Tuning a nanobody against a Thalassospira DUF4404 protein

The target, a DUF4404 domain-containing protein from Thalassospira: MTQTLGQLIADAQQAYADAAATYQNATIDQKLKSKPELDKAASLLTSLQAKQLDNAKQVDDADVAEMAKLRQQVNDAAALQQGLAKLVSILVKFV

The starting binder, a nanobody of 122 residues: QVQLVETGGGLVQPGGSLRLSCTASGYTSDDYFDNWVRQAPGKGLEWLSGISDDGAYTYYVDSVKGRFTISRDNAKNTLYLQMNSLQPDDTAVYFCARLEFDYSSRKLANYWGQGTQVTVSS

This is the structural model for those sequences.
């Protein structure tokens, strides 16, 4: 089981929230490297919230696994860009 | 809570230009990302453009690159969309939307304006 698209998007929203918190306390260099992907994730989340998606649709197990991994990365300022890039790669599939 | 109000819509001929404004009021968190989204007659919502809260980063869907320019004036708390070379298929209700993150609560909030009609017709 058994994660739906609705749950994956909710996890993505939480991952973005965690990423934004990590970004606030990151070094200047880490902020510069991460800002483009942080904003891209925000734009994708806005687009997804505006769409009528089939939230009951089951999602690919690979995307669920990547979401769990990136959520750890976005809590670490040194890995923040990499975690955000993974988040963007997942979200673009549903825009 | 944030309220967004769009203005500047109207009727324009093909090839024409129009500048939309979105004025934000109310309490705002330190971080947010602003967006323009449109809905053409009988279609779903289409994301068009986004801008960071400091204005340093801008993003566009491919179909409007080169024709539309997003900008902001933070002294006026206002978001802009300059639309050039308008075509009939740009006819839509245009919305501004803000994704806001509050660091203390770690919560996201989405705010949407009521929309402004843009009609491109000869």
């Amino acid at each position: 089981m058994t994660q739906t698209l609705g749950q994956l998007i909710a996890d993505a929203q939480q991952a973005y929230a965690d990423a934004a918190a990590t970004y606030q306390n990151a070094t200047i260099d880490q902020k510069l490297k991460s800002k483009p992907e942080l904003d891209k994730a925000a734009s994708l989340l806005t687009s997804l919230q505006a769409k009528q998606l089939d939230n009951a649709k089951q999602v690919d197990d690979a995307d669920v696994a990547e979401m769990a991994k990136l959520r750890q990365q976005v809590n670490d300022a040194a890995a923040l860009q990499q975690g955000l890039a993974k988040l963007v790669s997942i979200l673009v599939k549903f825009v | 809570q944030v309220q967004l109000v769009e203005t500047g819509g109207g009727l324009v001929q093909p090839g024409g230009s129009l500048r939309l404004s979105c004025t934000a009021s109310g309490y705002t968190s330190d971080d947010y990302f602003d967006n323009w989204v449109r809905q053409a007659p009988g279609k779903g919502l289409e994301w068009l453009s986004g801008i960071s809260d400091d204005g340093a980063y801008t993003y566009y869907v491919d179909s409007v690159k080169g024709r539309f320019t997003i900008s902001r004036d933070n002294a006026k708390n206002t978001l802009y969309l300059q639309m050039n070379s308008l075509q009939p298929d740009d006819t839509a209700v245009y919305f501004c939307a803000r994704l806001e993150f509050d660091y203390s609560s770690r919560k996201l909030a989405n705010y949407w304006g009521q929309g402004t009609q843009v009609t491109v017709s000869s």

The site is helical. One stretch of the target presents Gln13, Tyr16, Gln24 and a patch of alanines at 17, 20 and 21, while another runs from the charged Lys35 and Asp39 past Ala42 and Thr46 to Ala50. The nanobody meets it with all three CDR loops and part of its framework. Residues are numbered sequentially along each chain, not by an antibody scheme. All structures and binding effects here are computed predictions, not laboratory measurements. Each mutant is made from, and compared with, the best design so far, called the baseline.

The first mutant swaps threonine 58 to isoleucine in the binder's CDR2, where the threonine has no lasting contact with the target. Relative to the baseline, the swap is predicted to strongly disfavor complex formation. The binder can no longer be placed reliably on the target, a result that the contacts do not explain.

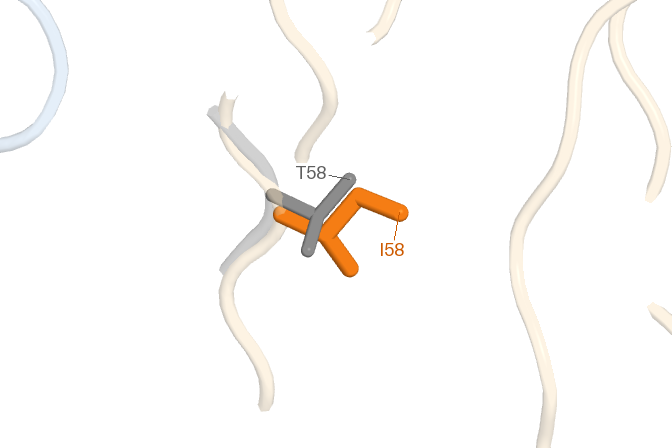
Threonine 58 to isoleucine, with the old side chain gray and the new one orange; target residues, blue in close-ups, are too distant to appear here. Throughout, dashed lines are the polar contacts of just the one model drawn; a bond that most other predictions lack is treated as absent in the text.

In CDR3, the next swap is phenylalanine 101 to glycine, removing a ring that lies across the target's Ala17, Ala20 and Ala21. The mutant is predicted to bind about as before, and the baseline stays. Gly101 makes no steady contact, but the binder's Arg106 gains hydrogen bonds to the target's Gln14 and Asn75, which may offset the loss.

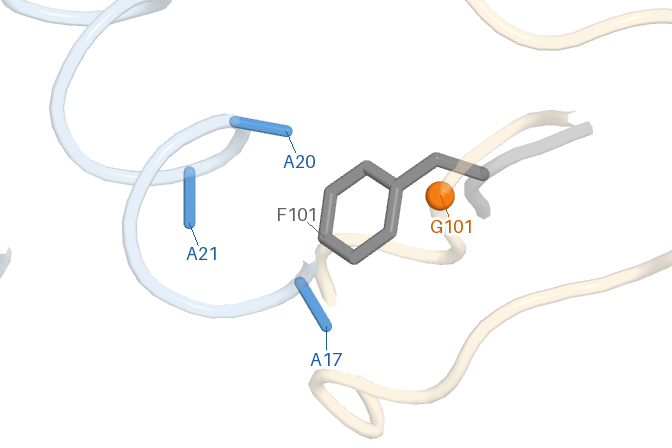
Phenylalanine 101 to glycine, beside the target's Ala17, Ala20 and Ala21.

Serine 52 to isoleucine enlarges a CDR2 residue that only grazes the target's Lys35 and Asp39. If this swap is made, binding is expected to be much poorer. No dependable bound arrangement emerges, perhaps because a branched, nonpolar side chain fits badly so near these charges.

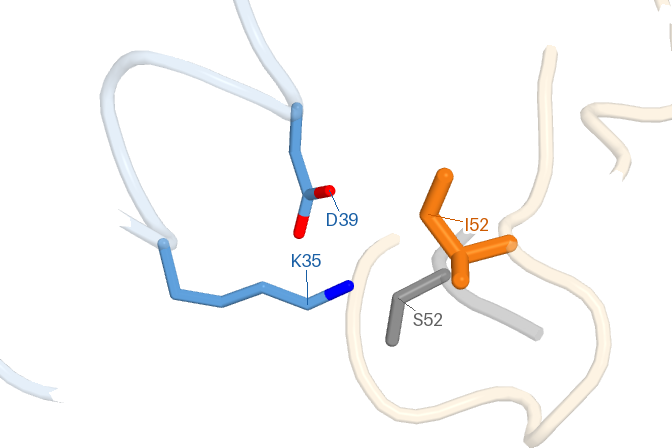
Serine 52 to isoleucine, with the target's Lys35 and Asp39.

Leucine 108 to phenylalanine alters a CDR3 residue resting against the target's Gln13 and Tyr16. Placed in the baseline, the swap is computed to be highly unfavorable to binding. The binder's position becomes uncertain. Both side chains are hydrophobic, so the ring's size or shape is the likelier problem.

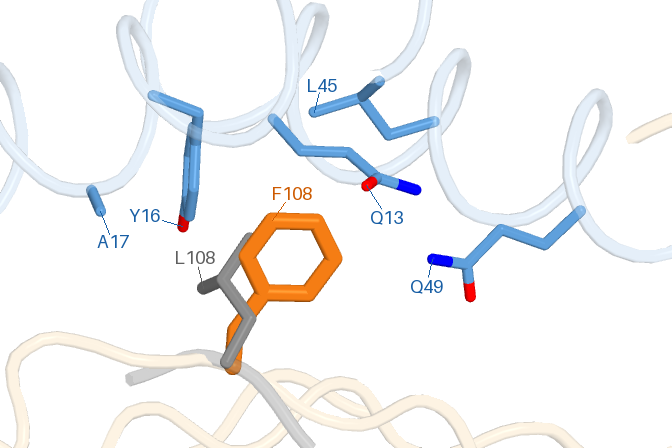
Leucine 108 to phenylalanine, among the target's Gln13, Tyr16, Ala17, Leu45 and Gln49.

Phenylalanine 33 to arginine replaces a CDR1 ring that covers the target's Asp39, Ala42 and Ser43. In this mutant, the predicted hold on the target is weaker, and the complex cannot be modelled with confidence. Arginine could in principle pair with Asp39, but the ring's flat packing surface seems to be worth more.

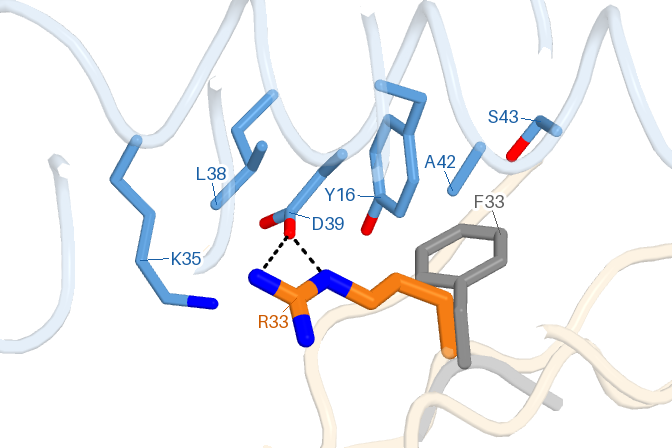
Phenylalanine 33 to arginine, with target residues including Lys35, Asp39, Ala42 and Ser43.

The next mutant swaps tyrosine 103 to proline in CDR3. The tyrosine touches the target's Ala20, Ala21 and Gln24 and hydrogen bonds to the backbone of Ala20. Relative to the baseline, the swap is predicted to favor complex formation, and it is carried forward. Pro103 touches only Gln24, but the binder's Asp31 gains a hydrogen bond to that residue, and its Trp112 reaches the target's Thr46. Proline restricts the backbone, so it may help by shaping the loop.

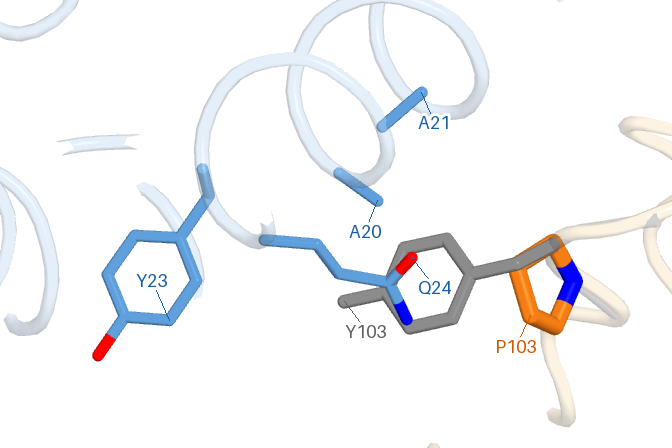
Tyrosine 103 to proline, near the target's Ala20, Ala21, Tyr23 and Gln24.

Tyrosine 57 to asparagine shortens a CDR2 side chain that leans on the target's Lys35. The mutant is predicted to bind more readily and becomes the baseline. Asn57 hydrogen bonds to the target's Asp39, and the binder's Asp53 forms a salt bridge with Lys35, although some polar contacts elsewhere lapse. A small amide probably suits this charged corner better than a bulky ring.

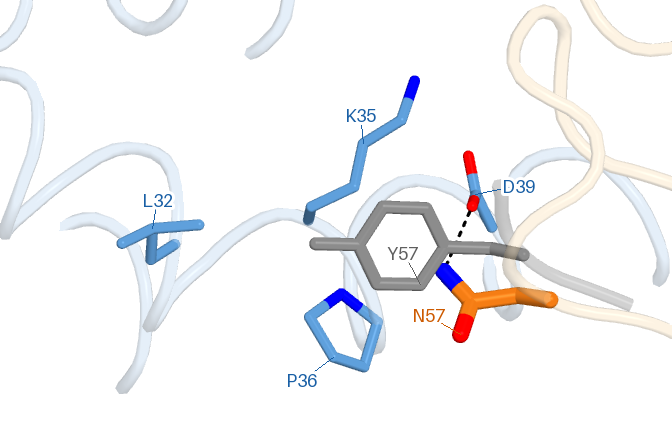
Tyrosine 57 to asparagine, with the target's Leu32, Lys35, Pro36 and Asp39.

Aspartate 53 to isoleucine changes the binder's side of that salt bridge with the target's Lys35. With this swap, predicted binding is much poorer. Ile53 finds no lasting partner, and the hydrogen bond from the binder's Asn57 to the target's Asp39 also disappears. The likely cost is the disruption of a small polar network that isoleucine cannot join.

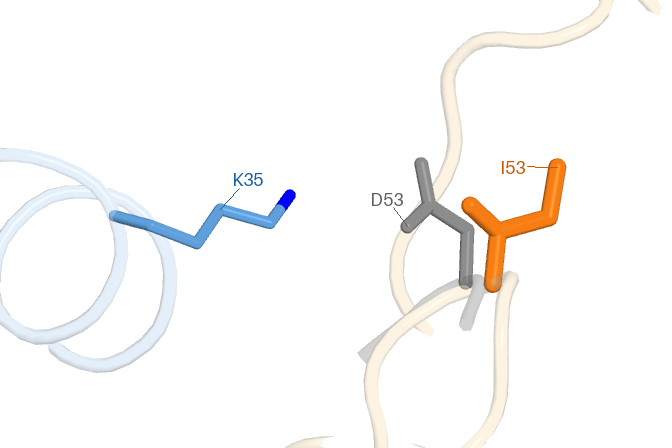
Aspartate 53 to isoleucine, beside the target's Lys35.

Asparagine 110 to tyrosine enlarges a CDR3 residue that touches the target's Gln49. The computation finds this swap favorable to binding, and it joins Pro103 and Asn57 in the baseline. Tyr110 hydrogen bonds to the target's Gln13 and lies against its Leu45, Thr46 and Gln49, while the binder's Asn35 and Trp47 give up some contacts. The longer reach of a side chain with a polar tip may account for the gain.

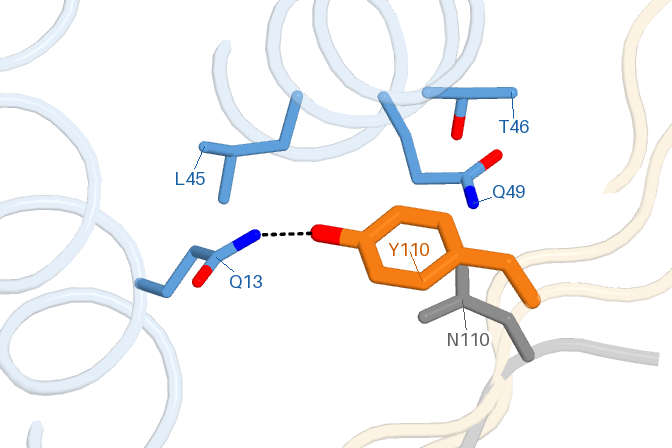
Asparagine 110 to tyrosine, with the target's Gln13, Leu45, Thr46 and Gln49.

Back in CDR2, tyrosine 59 to lysine replaces a ring that sits against the target's Pro36 and Asp39 and hydrogen bonds to the latter. This mutant's modelled hold on the target is weaker. Lys59 does not pair with Asp39, and lies instead along the target's Lys40 and Ser43. Losing the ring's contacts is the probable cost, and an opposite charge nearby does not guarantee a salt bridge.

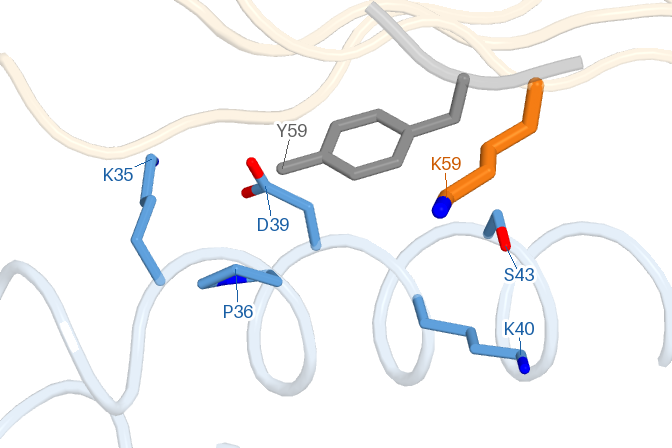
Tyrosine 59 to lysine, near the target's Lys35, Pro36, Asp39, Lys40 and Ser43.

Tyrosine 110 to methionine revisits the binder residue spanning the target's Gln13, Leu45, Thr46 and Gln49. Against the baseline, the swap is predicted to disfavor complex formation. Met110 touches only Thr46. A flexible, nonpolar chain presumably has little to offer the two target glutamines.

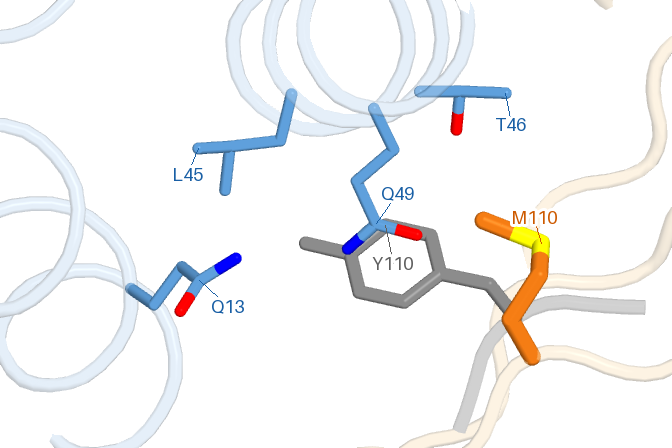
Tyrosine 110 to methionine, with the target's Gln13, Leu45, Thr46 and Gln49.

Tyrosine 110 to histidine puts a smaller, polar ring in place of the one that reaches the target's Gln13. The mutant is expected to bind about as readily as before, so Tyr110 stays. His110 touches and hydrogen bonds to the target's Gln49, and the binder's Asn35 regains a hydrogen bond to the target's Thr46. These contacts appear to stand in for those of the tyrosine.

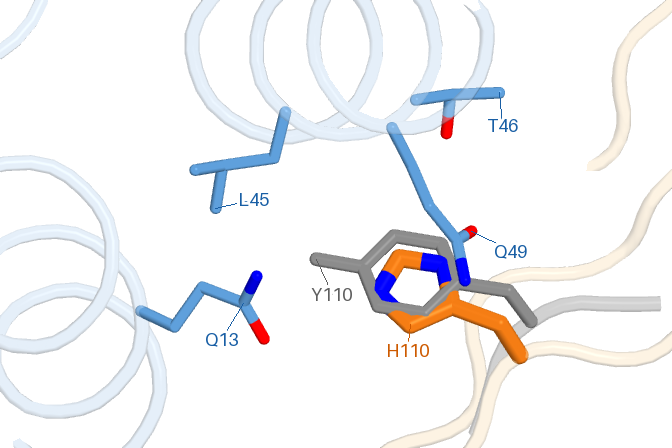
Tyrosine 110 to histidine, beside the target's Gln13, Leu45, Thr46 and Gln49.

Leucine 99 to tyrosine alters a CDR3 residue lying against the target's Tyr16 and Ala42. If this swap is made, binding is expected to be far poorer. No trustworthy placement of the binder results. Leucine contacts both helical stretches here, and the space probably cannot take a larger ring with a hydroxyl group.

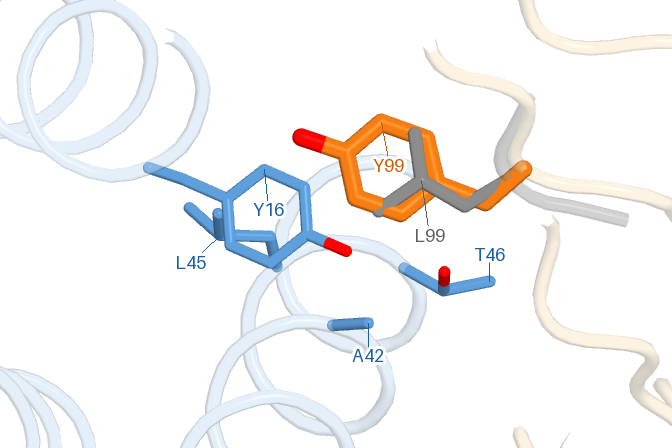
Leucine 99 to tyrosine, among the target's Tyr16, Ala42, Leu45 and Thr46.

Phenylalanine 33 to lysine returns to the CDR1 ring over the target's Asp39, Ala42 and Ser43. Placed in the baseline, the swap is predicted to be unfavorable to binding. Lys33 keeps contact with Ala42 and forms a salt bridge with Asp39, but it also approaches the like charge of the target's Lys35. As with arginine, a positive charge seems not to repay the loss of the ring.

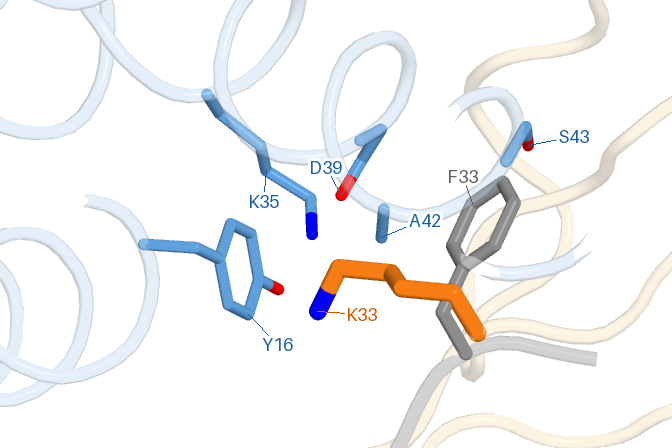
Phenylalanine 33 to lysine, with the target's Tyr16, Lys35, Asp39, Ala42 and Ser43.

Tyrosine 110 to glutamine trades the ring between the target's Gln13 and Gln49 for an amide. In this mutant, the predicted hold is essentially unchanged, and the baseline keeps its tyrosine. Gln110 touches just Gln49, while the binder's Asn35 and Asn57 recover hydrogen bonds to the target. Taken together, the swaps at 110 suggest that a polar side chain longer than asparagine is enough, with no need for a ring.

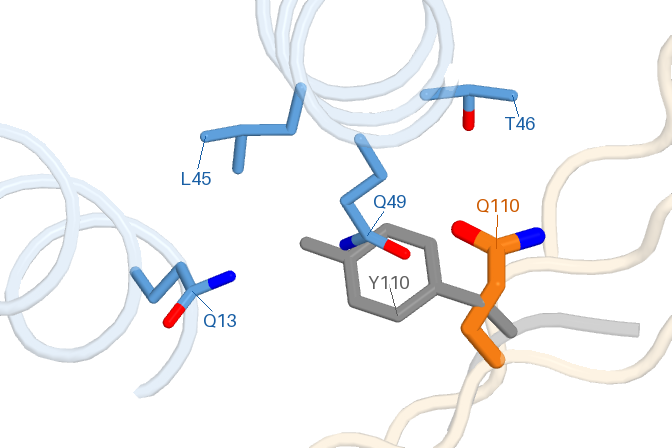
Tyrosine 110 to glutamine, near the target's Gln13, Leu45, Thr46 and Gln49.

Leucine 108 to tyrosine changes a binder residue now nestled against the target's Gln13, Tyr16 and Ala17. Relative to the baseline, the swap is computed to disfavor complex formation heavily. Tyr108 hydrogen bonds to Gln13 but leaves Ala17, and the binder's Tyr110 loses its own bond to Gln13. Together with the phenylalanine result, this suggests that an aromatic ring fits poorly here.

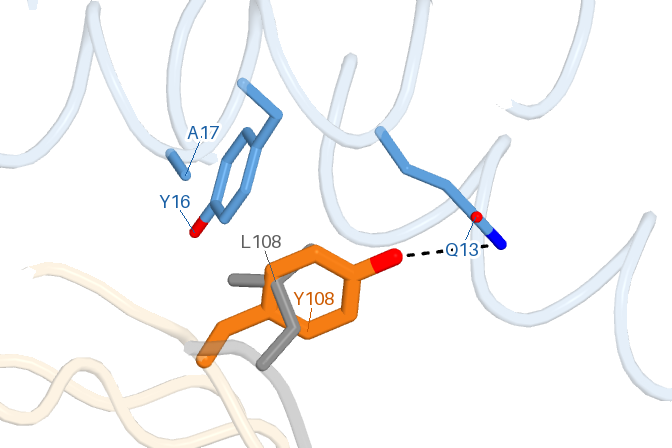
Leucine 108 to tyrosine, with the target's Gln13, Tyr16 and Ala17.

Phenylalanine 101 to leucine trims the binder side chain covering the target's Ala17, Ala20 and Ala21. The mutant is predicted to bind much as before and is not carried forward. Leu101 still meets Ala17 and Ala20. Since glycine is also tolerated, the ring apparently matters less than its contacts would suggest.

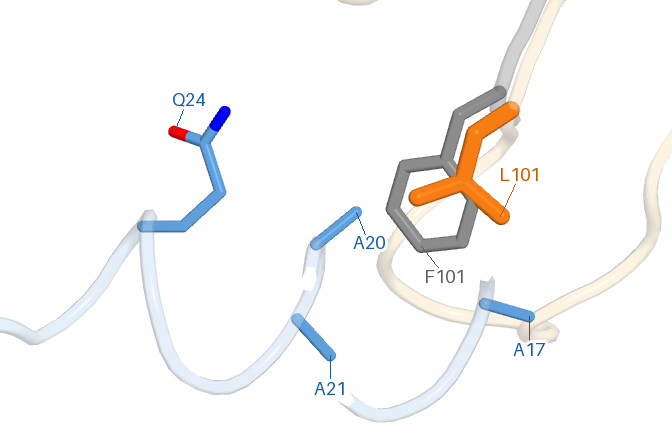
Phenylalanine 101 to leucine, beside the target's Ala17, Ala20, Ala21 and Gln24.

Serine 52 to tyrosine places a ring where the binder's serine just brushes the target's Lys35 and Asp39. With this swap, predicted binding is far poorer, and no convincing complex is found. Tyrosine keeps a hydroxyl group yet fares like isoleucine, which points to bulk as the likely shared problem.

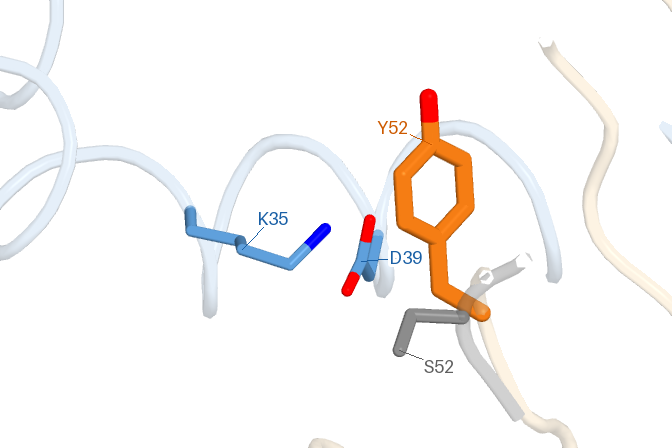
Serine 52 to tyrosine, with the target's Lys35 and Asp39.

Aspartate 31 to isoleucine replaces a CDR1 residue that hydrogen bonds to the target's Gln24. In the computation, this swap is favorable to binding, and it is kept. Ile31 rests on the target's Ala20 and Gln24, and the salt bridge from the binder's Asp53 to the target's Lys35 is present again, though the binder's Tyr110 loses some packing. A nonpolar side chain plausibly suits the edge of the alanine patch better than a charge.

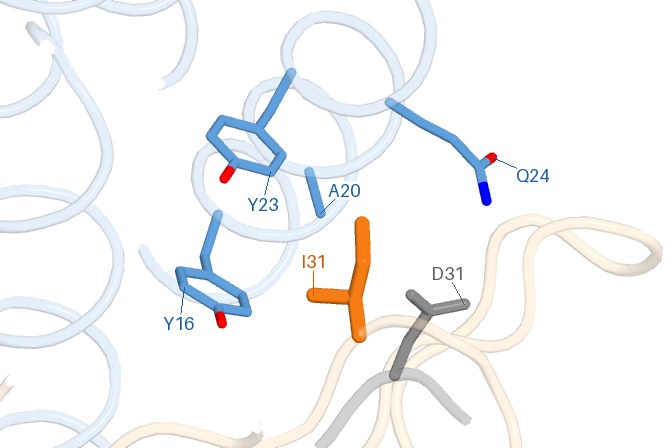
Aspartate 31 to isoleucine, near the target's Tyr16, Ala20, Tyr23 and Gln24.

This mutant is the best design overall. It carries Ile31, Asn57, Pro103 and Tyr110, and is predicted to bind far better than the starting nanobody, with a confidently modelled interface.

Its sequence: QVQLVETGGGLVQPGGSLRLSCTASGYTSDIYFDNWVRQAPGKGLEWLSGISDDGANTYYVDSVKGRFTISRDNAKNTLYLQMNSLQPDDTAVYFCARLEFDPSSRKLAYYWGQGTQVTVSS

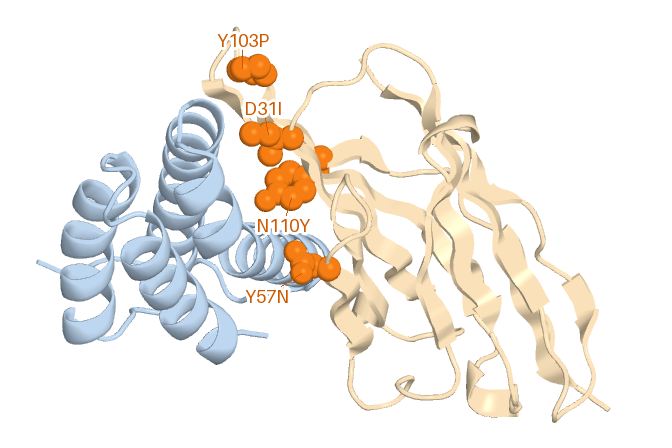
The whole final complex, with the target pale blue, the binder pale orange and the side chains that differ from the start as orange spheres.

Against this target, the predictions favor a closely fitted hydrophobic center: the binder's Phe33 over the target's Asp39, Ala42 and Ser43, and the binder's Leu99 and Leu108 against the target's Tyr16. Framework residues of the binder, Asn35, Leu45, Trp47 and Trp112, extend the interface along the target from Ser43 to Ala50, though no swap tests them. Facing the target's Lys35 and Asp39, the predictions favor a polar CDR2, with a small serine at 52, aspartate at 53, asparagine at 57 and tyrosine at 59. Near the target's Ala20 and Gln24, they prefer a nonpolar isoleucine at binder position 31 and proline at 103. Binder position 110 does comparably with tyrosine, histidine or glutamine, and 101 tolerates smaller residues.

The predictions count against aromatic rings in place of the binder's Leu99 or Leu108, bulk at 52, positive charge at 33 or 59, methionine at 110, and isoleucine at 53 or, for reasons the contacts leave open, at 58. Throughout, a new hydrogen bond or salt bridge is no assurance of better predicted binding when it comes at the expense of a side chain that already fits.